Mutational analysis of a nanobody designed against molybdenum cofactor guanylyltransferase

The starting design is a 113-residue nanobody positioned against a largely nonpolar patch of helices and loops on molybdenum cofactor guanylyltransferase from Sphingomonadales. Nothing here is tested at the bench: all structures and all effects on binding are a model's predictions.

Target sequence: MDKITATAIIAGGKGRRAGGNKAGLILAGKTLFDHAAALARGYTDRLLLVVRDDSADMAVCDMERIYDCEGINGPLAGIAAALDWGNANGCTHILALACDTPFLPADLLTGLYAADDGRSAVFAQYDDRLQPLASLWPVSAQAQLPAYISSGKMSVIGFGEHIGLIGAAWPQTAVNPFFNINDADDLFQAEQMFMLHLRNESG

Starting nanobody: QVQLQESGGGLVQPGGSLRLSCAASGTSSGLYFMGWYRQAPGKERELVASIIGFDATIYAESVEGRFTISRDNVKNTLYLQMNSLKPEDTAMYYCRDLYTDSWGQGTQVTVSS

This is the structural model for those sequences.
């Protein structure tokens, strides 16, 4: 069975009302959004940018801009919009990504595919923690969304559990591939990961 | 467990070129956070070039414009193309997988007439 996956960048991640544009923070000469876009292009040909409204001015010519679903709060609103788009456009799956995880592994999609059973949400897992915005969704999940949100729940992990959730684990490494950059301190730590290893000899 | 094997070093005249290779085995995720480092006698090991994810690269100031890092995902091989070599590029060159903090055994580059 051939999989047809679109990658959806869910804008507005952590720090939703924080001052400044997190997606505009600069790591290694590129914005966090530029890193997310490069990852998305490496994963699939079909690319979605999911925004809450036009105040998130991140125009990219090779991505289709779509908007969070009304009546849903948080990242699930973006996943819902992507699932709707995927069904309307002949996809089998949606890969959901955030803007704030620039170190995602190149094999993310293949690793998630290996765990895919065609009906469950597959979440990357690292250090026993699920990564809800590094996740693969069958477009059939759209049909279960009304029942889930009628309970008043809006969490991405909760929706994954509602339809069936599989964790796909990545091994622990010196660099956390799912490290989030939320602010300048995280950005500094990320930059140090590459510079701190210039001297690899103790003593 | 990632295993790294460097090759392609040798003796070259100033102005010459070499291409280093690092064959990786183990996990397929290791080529997307990789680096080349070097250590000259009596000096600390230093970063030469690294790849961060799909297309972001970092180069040491001393090699920028002369060296190019690249990878071949089919062959699981990381490369360092070194052009316009100078005597100060003489060092043992090491491949490193940043995910696992794994190092190869190194390959010697010697630039002299």
């Amino acid at each position: 069975m051939d999989k047809i996956t679109a990658t959806a960048i869910i804008a507005g991640g952590k720090g939703r009302r924080a001052g400044g544009n997190k997606a505009g923070l600069i790591l290694a000469g590129k914005t966090l959004f530029d890193h997310a876009a490069a990852l998305a292009r490496g994963y699939t040909d079909r690319l979605l940018l999911v925004v809450r409204d036009d105040s998130a001015d991140m125009a990219v010519c090779d991505m289709e801009r779509i908007y969070d679903c009304e009546g849903i709060n948080g990242p699930l609103a973006g996943i819902a919009a992507a699932l709707d788009w995927g069904n309307a456009n002949g996809c089998t799956h949606i890969l959901a990504l955030a803007c704030d995880t620039p170190f995602l592994p190149a094999d993310l999609l293949t690793g998630l595919y290996a765990a895919d059973d065609g009906r469950s949400a597959v979440f990357a897992q690292y250090d026993d923690r699920l990564q809800p915005l590094a996740s693969l969704w069958p477009v059939s999940a759209q049909a279960q969304l009304p029942a889930y949100i009628s309970s008043g729940k809006m969490s991405v992990i909760g929706f994954g559990e509602h339809i069936g959730l599989i964790g796909a684990a990545w091994p622990q490494t010196a660099v956390n591939p799912f490290f989030n950059i939320n602010d300048a301190d995280d950005l500094f730590q990320a930059e140090q990961m590459f510079m701190l290893h210039l001297r690899n000899e103790s003593g | 467990q990632v295993q790294l094997q460097e090759s392609g070093g040798g003796l070259v005249q100033p102005g010459g070129s070499l291409r280093l290779s690092c064959a990786a085995s183990g996990t397929s995720s290791g080529l997307y956070f990789m680096g080349w480092y070097r250590q000259a006698p009596g000096k600390e090991r230093e970063l030469v070039a690294s790849i961060i994810g799909f297309d972001a690269t970092i180069y040491a100031e001393s090699v920028e414009g002369r060296f190019t890092i690249s990878r071949d995902n089919v062959k699981n091989t990381l490369y360092l193309q070194m052009n316009s070599l100078k005597p100060e590029d003489t060092a043992m060159y090491y491949c490193r997988d940043l995910y696992t903090d794994s190092w190869g055994q190194g390959t010697q580059v010697t630039v002299s007439s």

Numbering is sequential along each chain and follows no antibody scheme. In CDR1, Ser28 hydrogen-bonds to target Asp107, Tyr32 touches target Ala106, and Phe33 lies against target Phe103 and Phe194. Ile52 of CDR2 meets the same two rings, while Phe54 rests on target Leu39, Gly42, Tyr43 and Ala106. In CDR3, Leu98 contacts target Phe194, and Tyr99 hydrogen-bonds to the target backbone at Phe103 and Ala174. All mutations are in the nanobody, and each mutant is built from and compared with the running best, initially this design.

1. The first mutant changes serine 29 to alanine and aspartate 55 to proline. Ser29 has no stable partner, and Asp55 only grazes target Lys30 and Ala38. The mutant scores far below the starting design and cannot be placed on the target with confidence. So few contacts explain little, although proline may distort CDR2.

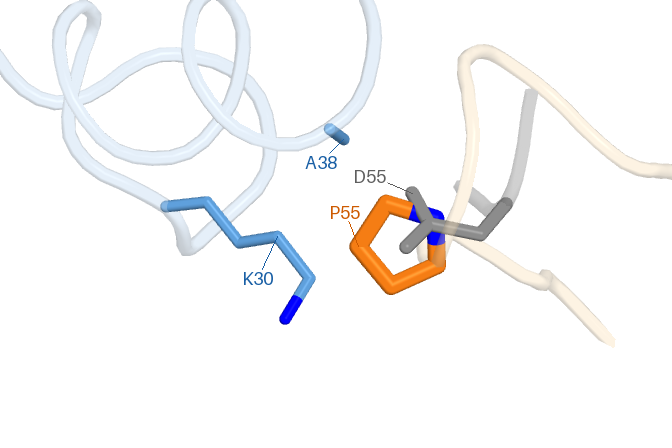
Aspartate 55 to proline near target Lys30 and Ala38, with the old side chain gray, the new one orange and target residues blue. Each close-up shows one of several predicted models, with close polar atoms joined by dashes; some don't hold up in repeat predictions, and the text doesn't count them.

2. Phenylalanine 33 to leucine is paired with phenylalanine 54 to glycine, replacing one ring against target Phe103 and Phe194 and another against the helix bearing Leu39. The pair is predicted to improve binding and becomes the running best. Leu33 keeps both aromatic partners, whereas Gly54 merely brushes target Ala38 and Leu39. Tyr99 loses target Pro105, but in the framework Tyr37 gains a hydrogen bond to the backbone of target Phe194, and Arg45 and Trp103 reach target Leu196. Shedding bulk may let the nanobody settle more closely.

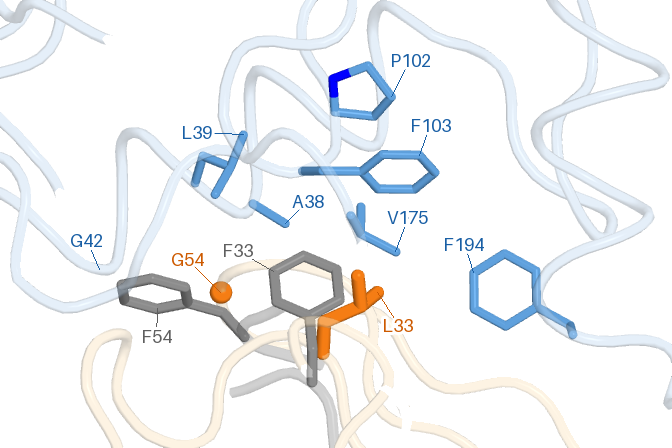
Phenylalanine 33 to leucine and phenylalanine 54 to glycine, with target residues including Leu39, Phe103 and Phe194.

3. Next come tyrosine 32 to leucine and glycine 54 to glutamate. Tyr32 now lies on target Leu39, Pro105 and Ala106, and Gly54 sits at the edge of the helix. Predicted affinity decreases sharply, and no reliable pose emerges. Leucine may cover too little of the ring's surface, or glutamate may bring charge too near nonpolar side chains.

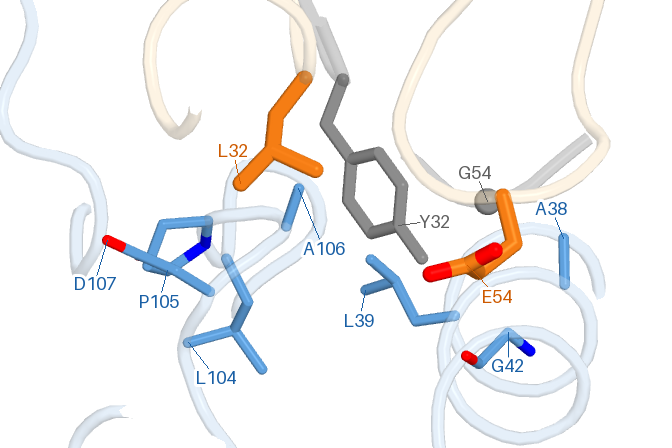
Tyrosine 32 to leucine and glycine 54 to glutamate, overlaid on the earlier pose near target Ala38, Leu39, Pro105 and Ala106.

4. Tyrosine 32 to leucine recurs with leucine 33 to aspartate, altering neighbors that contact target Pro105 and Ala106, and Phe103 and Phe194, respectively. The mutant underperforms badly in silico, with its placement unresolved. Burying a carboxylate against two phenyl rings would be costly, though the shared mutation at 32 could itself be responsible.

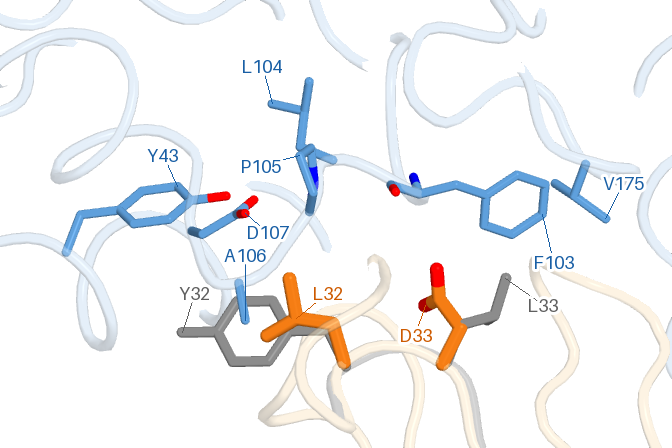
Tyrosine 32 to leucine and leucine 33 to aspartate, superimposed on the earlier pose beside target Phe103, Pro105 and Ala106.

5. This mutant combines serine 29 to phenylalanine with isoleucine 58 to leucine. Ser29 skims target residues 105 to 107, and Ile58 touches target Ala28. It scores above the running best and takes its place. Phe29 spreads over target Pro105, Trp170, Pro171 and Thr173 and forms a main-chain hydrogen bond with Ala106. Leu58 has no lasting contact, while Asp55 gains target Ala38. Aromatic rings pack well against proline and tryptophan, so Phe29 is the likelier contributor, though it is not tested alone.

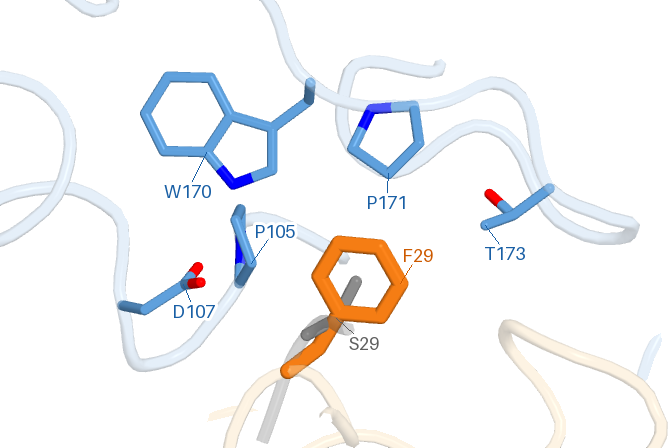
Serine 29 to phenylalanine, with target Pro105, Trp170, Pro171 and Thr173.

6. Tyrosine 32 to lysine accompanies threonine 100 to arginine. The tyrosine covers target Leu39, Pro105 and Ala106, while the threonine scarcely meets target Thr173 and Ala174. The combination is computed to be strongly unfavorable, leaving the binding mode uncertain. Both mutations put positive charge beside uncharged residues, which probably cannot repay the loss of surrounding water.

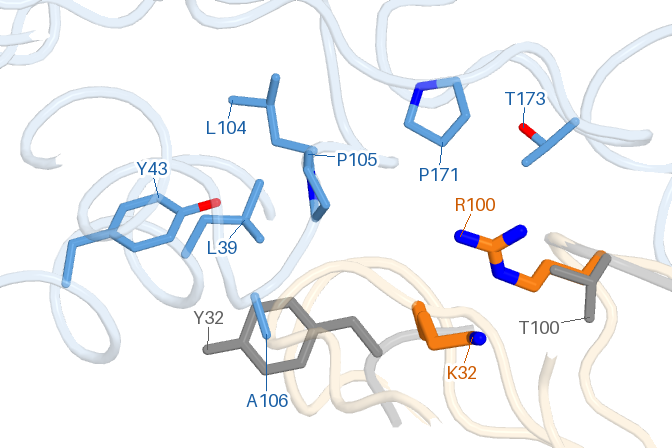
Tyrosine 32 to lysine and threonine 100 to arginine, laid over the earlier pose near target Leu39, Pro105 and Thr173.

7. Tyrosine 32 to valine alters the same contact with target Leu39, Pro105 and Ala106, and leucine 58 to phenylalanine replaces a residue with no regular partner. Predicted affinity decreases steeply. Val32 retains target Pro105 and Ala106 but misses Leu39, and Phe58 finds target Met195. Despite some gains elsewhere, Ile52 loses target Phe103 and Phe29 loses target Pro171. Position 32 seems to need a broad ring to span this surface, although Phe58 may also disturb the fit.

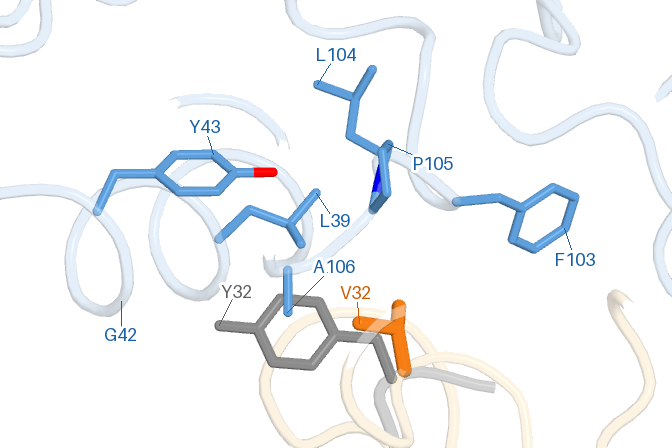
Tyrosine 32 to valine, with target Leu39, Tyr43, Pro105 and Ala106.

8. Phenylalanine 29 to threonine is made with aspartate 55 to leucine. The ring occupies the patch around target Trp170, and the aspartate touches target Ala38. These mutations are predicted to impair binding greatly. Thr29 keeps the main-chain bond to target Ala106 but none of the packing, while Leu55 contacts target Lys30, Asp34 and Ala38. A leucine among charged residues is probably poor compensation for uncovering a hydrophobic patch.

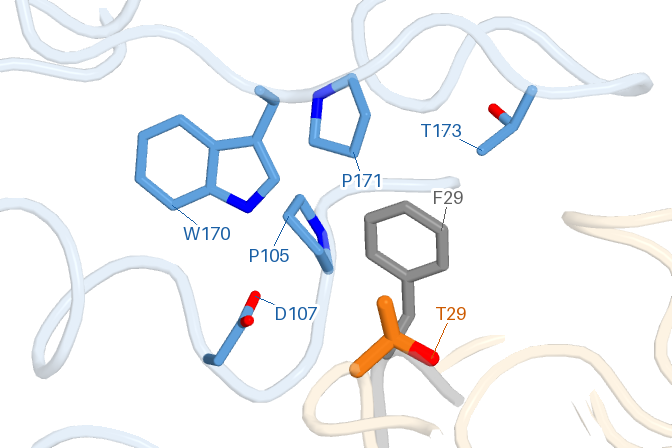
Phenylalanine 29 to threonine, with target Pro105, Trp170, Pro171 and Thr173.

9. Serine 50 to proline and leucine 58 to glutamine alter two CDR2 positions, the first just touching target Phe194 and the second lacking a steady contact. The mutant outperforms the running best in silico and is carried forward. Pro50 lies against target Phe194, while Gln58 contacts target Ala28 and Gly29 and makes a main-chain hydrogen bond with Ala28. Ile52 gains target Leu27, Thr57 gains target Ala28 and Leu98 gains target Met193, although Asp55 and Ala56 each give up a packing contact. Together the mutations appear to seat CDR2 along the target loop at residues 27 to 29.

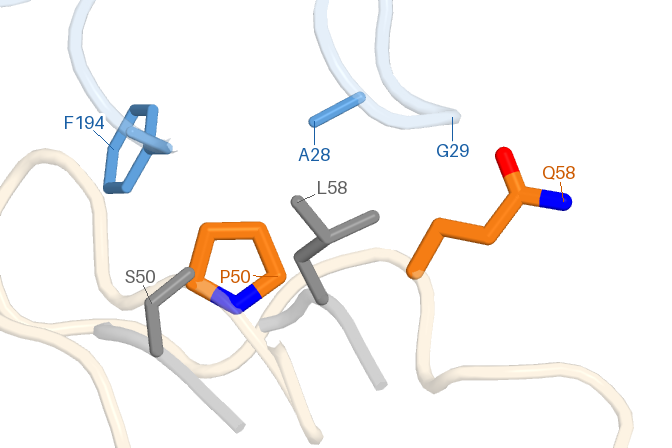
Leucine 58 to glutamine and serine 50 to proline, with target Ala28, Gly29 and Phe194.

10. In CDR3, leucine 98 to tryptophan joins tyrosine 99 to phenylalanine. Leu98 contacts target Met193 and Phe194. Tyr99 lies on target Pro105 and Pro177 and hydrogen-bonds to the target backbone at Phe103, Leu104, Ala174 and Val175. The mutant scores well below the running best. The pose shifts, with Trp98 adding target Val175 and Pro50 losing target Phe194. Phe99 keeps both prolines but, of the hydrogen bonds, only that to Ala174. Loss of the tyrosine hydroxyl and crowding by tryptophan are both plausible causes.

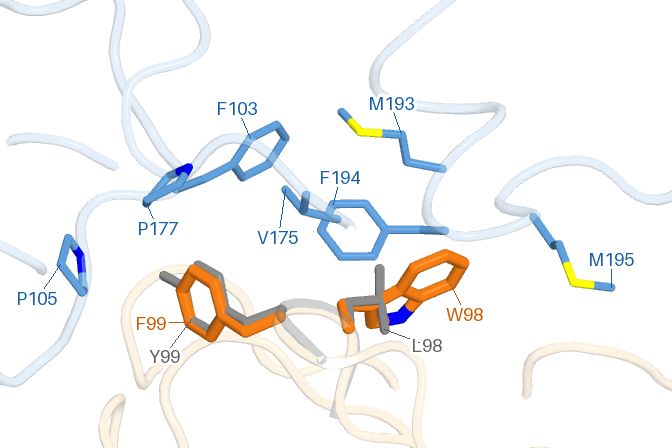
Tyrosine 99 to phenylalanine and leucine 98 to tryptophan, with target Phe103, Pro105, Pro177, Met193 and Phe194.

11. Isoleucine 52 to leucine is coupled with threonine 57 to proline. Ile52 nestles among target Leu27, His35, Pro102, Phe103 and Phe194, and Thr57 touches target Ala28 and Lys30. The result is computed to be highly unfavorable. Leu52 loses target Pro102, Pro57 loses target Lys30, and Leu98 slips off target Met193. The pocket may prefer isoleucine's branching, and proline may strain the neighboring backbone.

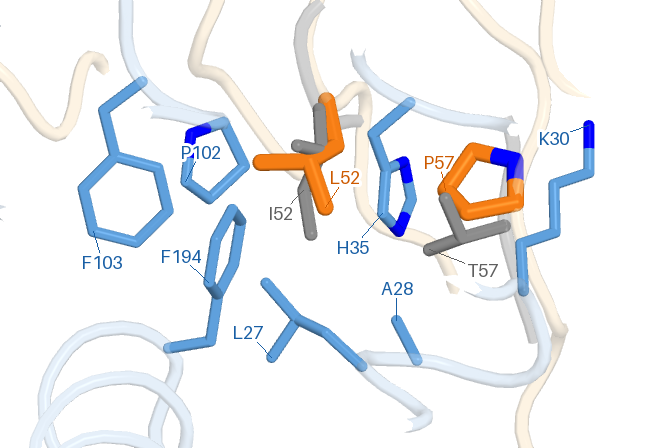
Isoleucine 52 to leucine and threonine 57 to proline, with target Leu27, Ala28, Lys30, Pro102 and Phe103.

12. Leucine 33 to tyrosine and tyrosine 99 to leucine exchange two residue types. Leu33 meets target Phe103, Val175 and Phe194, while Tyr99 bonds to the target backbone at Phe103 and Leu104. Predicted affinity decreases markedly, and the model settles on no credible arrangement. Leucine cannot supply the hydroxyl's hydrogen bonds, and tyrosine may be too large for position 33.

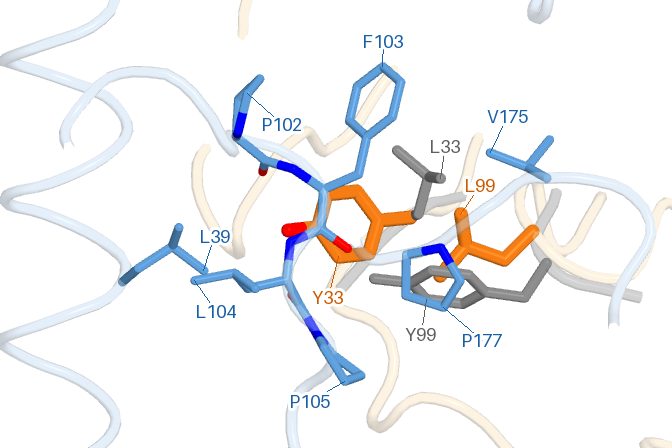
Tyrosine 99 to leucine and leucine 33 to tyrosine, mapped onto the earlier pose near target Phe103, Leu104, Pro105 and Val175.

13. Isoleucine 52 to leucine returns, now with leucine 98 to phenylalanine. Both original residues touch target Phe194, with Ile52 also reaching target Pro102 and Phe103, and Leu98 target Met193. In silico, the mutant underperforms by a wide margin. Leu52 loses Pro102 and Phe103, Phe98 loses Met193, Pro50 leaves Phe194, and Gln58 loses its bond to target Ala28. Both leucine substitutions at 52 thus forfeit Pro102, and both aromatic substitutions at 98 coincide with Pro50 losing contact, suggesting a tight fit at each position.

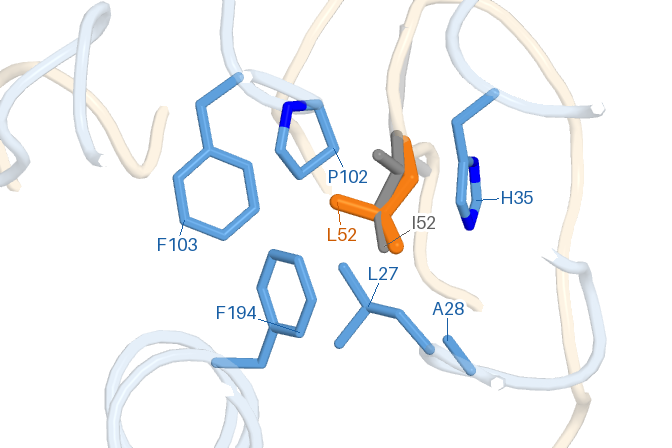
Isoleucine 52 to leucine, with target Leu27, His35, Pro102, Phe103 and Phe194.

14. Aspartate 55 to arginine is combined with arginine 96 to lysine. Asp55 now forms a salt bridge with target Lys30, and Arg96 hydrogen-bonds to the target backbone at Phe194 and Leu196. The pair is predicted to impair binding severely, and no dependable complex is obtained. Arg55 would face a like charge, and lysine may be unable to bridge two carbonyls as arginine can.

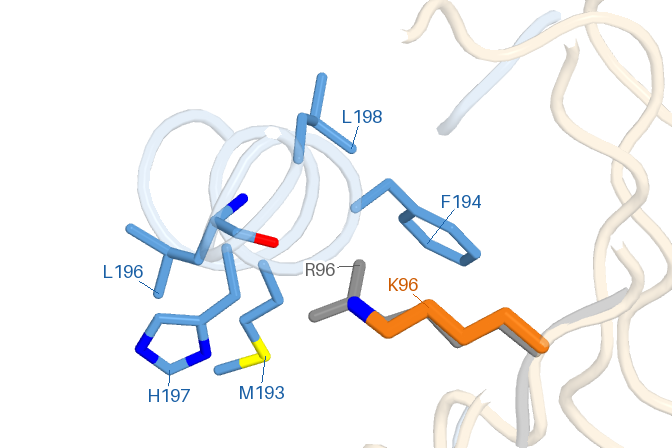
Arginine 96 to lysine, overlaid on the earlier pose beside target Phe194, Leu196 and His197.

15. Serine 28 to arginine comes with glycine 53 to leucine. Ser28 no longer has a consistent partner, and Gly53 lightly touches target Leu39 and Pro102. This mutant scores far below the running best, its orientation undetermined. There may be no room for a side chain at 53, but the contacts alone do not establish the cause.

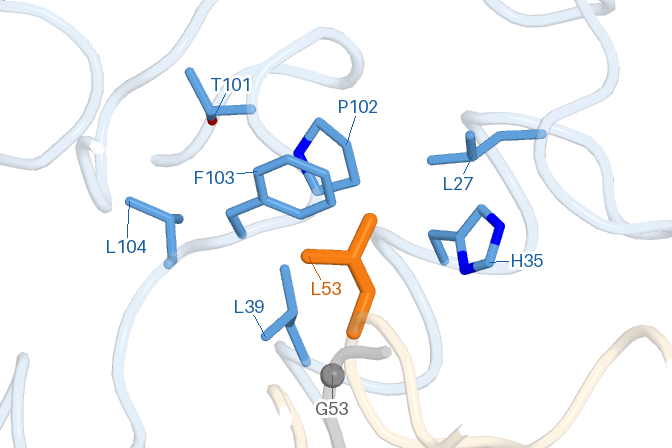
Glycine 53 to leucine, superimposed on the earlier pose among target His35, Leu39, Pro102 and Phe103.

16. Tyrosine 32 to arginine is paired with isoleucine 52 to leucine. Tyr32 spans target Leu39, Tyr43, Pro105 and Ala106, and Ile52 fills the pocket beside target Pro102. The mutations are computed to be very unfavorable and yield no trustworthy pose. Charge on a nonpolar surface may compound the poorer fit of Leu52 seen earlier.

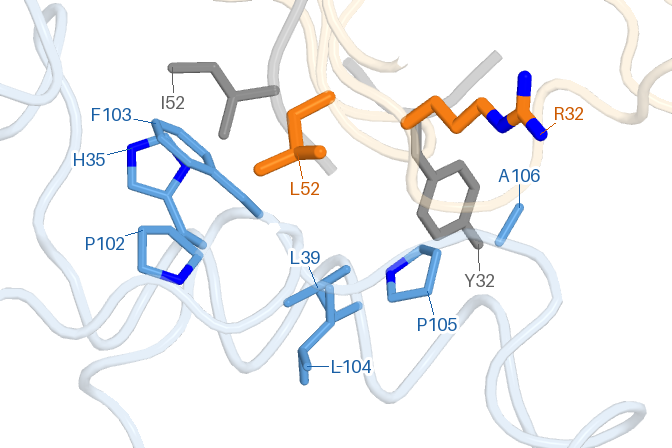
Isoleucine 52 to leucine and tyrosine 32 to arginine, laid over the earlier pose near target Leu39, Pro102, Phe103 and Pro105.

17. Leucine 33 to phenylalanine restores the starting residue, alongside methionine 34 to isoleucine. Leu33 contacts target Phe103, Val175 and Phe194, the last of which Met34 grazes. Predicted affinity decreases substantially. Phe33 keeps all three partners and adds target Met193, while Ile34 has none. Asp55 and Tyr99 gain contacts, but Pro50 loses target Phe194 and Leu98 loses target Met193. The ring may displace its neighbors, or isoleucine may upset the nanobody's core.

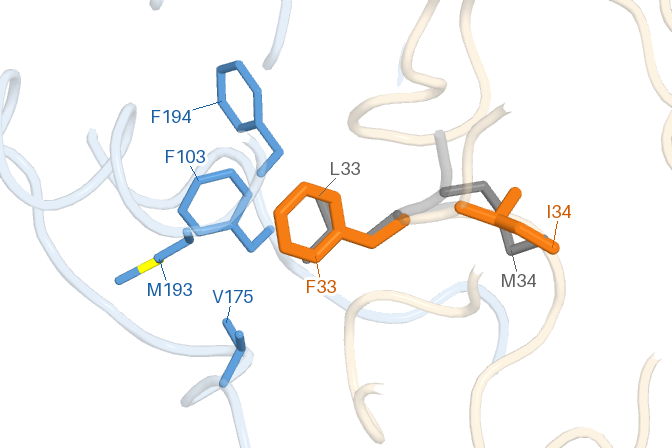
Leucine 33 to phenylalanine and methionine 34 to isoleucine, with target Phe103, Val175, Met193 and Phe194.

The best design overall is mutant 9, which scores far above the start and has a confidently predicted interface. It carries serine 29 to phenylalanine, phenylalanine 33 to leucine, serine 50 to proline, phenylalanine 54 to glycine and, by way of leucine, isoleucine 58 to glutamine.

Final nanobody: QVQLQESGGGLVQPGGSLRLSCAASGTSFGLYLMGWYRQAPGKERELVAPIIGGDATQYAESVEGRFTISRDNVKNTLYLQMNSLKPEDTAMYYCRDLYTDSWGQGTQVTVSS

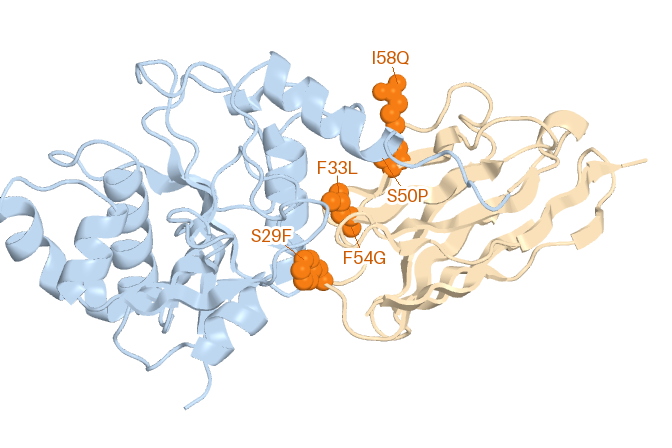
The whole final complex, with the target pale blue, the nanobody pale orange and side chains that differ from the start as orange spheres.

Because the mutations come in pairs, preferences at single positions remain inferences. The predictions favor compact nonpolar side chains around target Phe103 and Phe194, supplied by nanobody Leu33, Pro50, Ile52 and Leu98. They favor aromatic rings around target Pro105: Phe29 toward target Trp170, Tyr32 toward target Leu39, and Tyr99, whose hydroxyl can reach the target backbone. At the margins they favor nanobody Asp55 opposite target Lys30, Gln58 along target Ala28, Arg96 and Tyr37 bonding to the backbone around target Phe194, and glycines at 53 and 54. They disfavor charge on the nonpolar patch, loss of the rings at 29, 32 or 99, aromatic bulk at 33 or 98, leucine at 52, and proline at 55 or 57.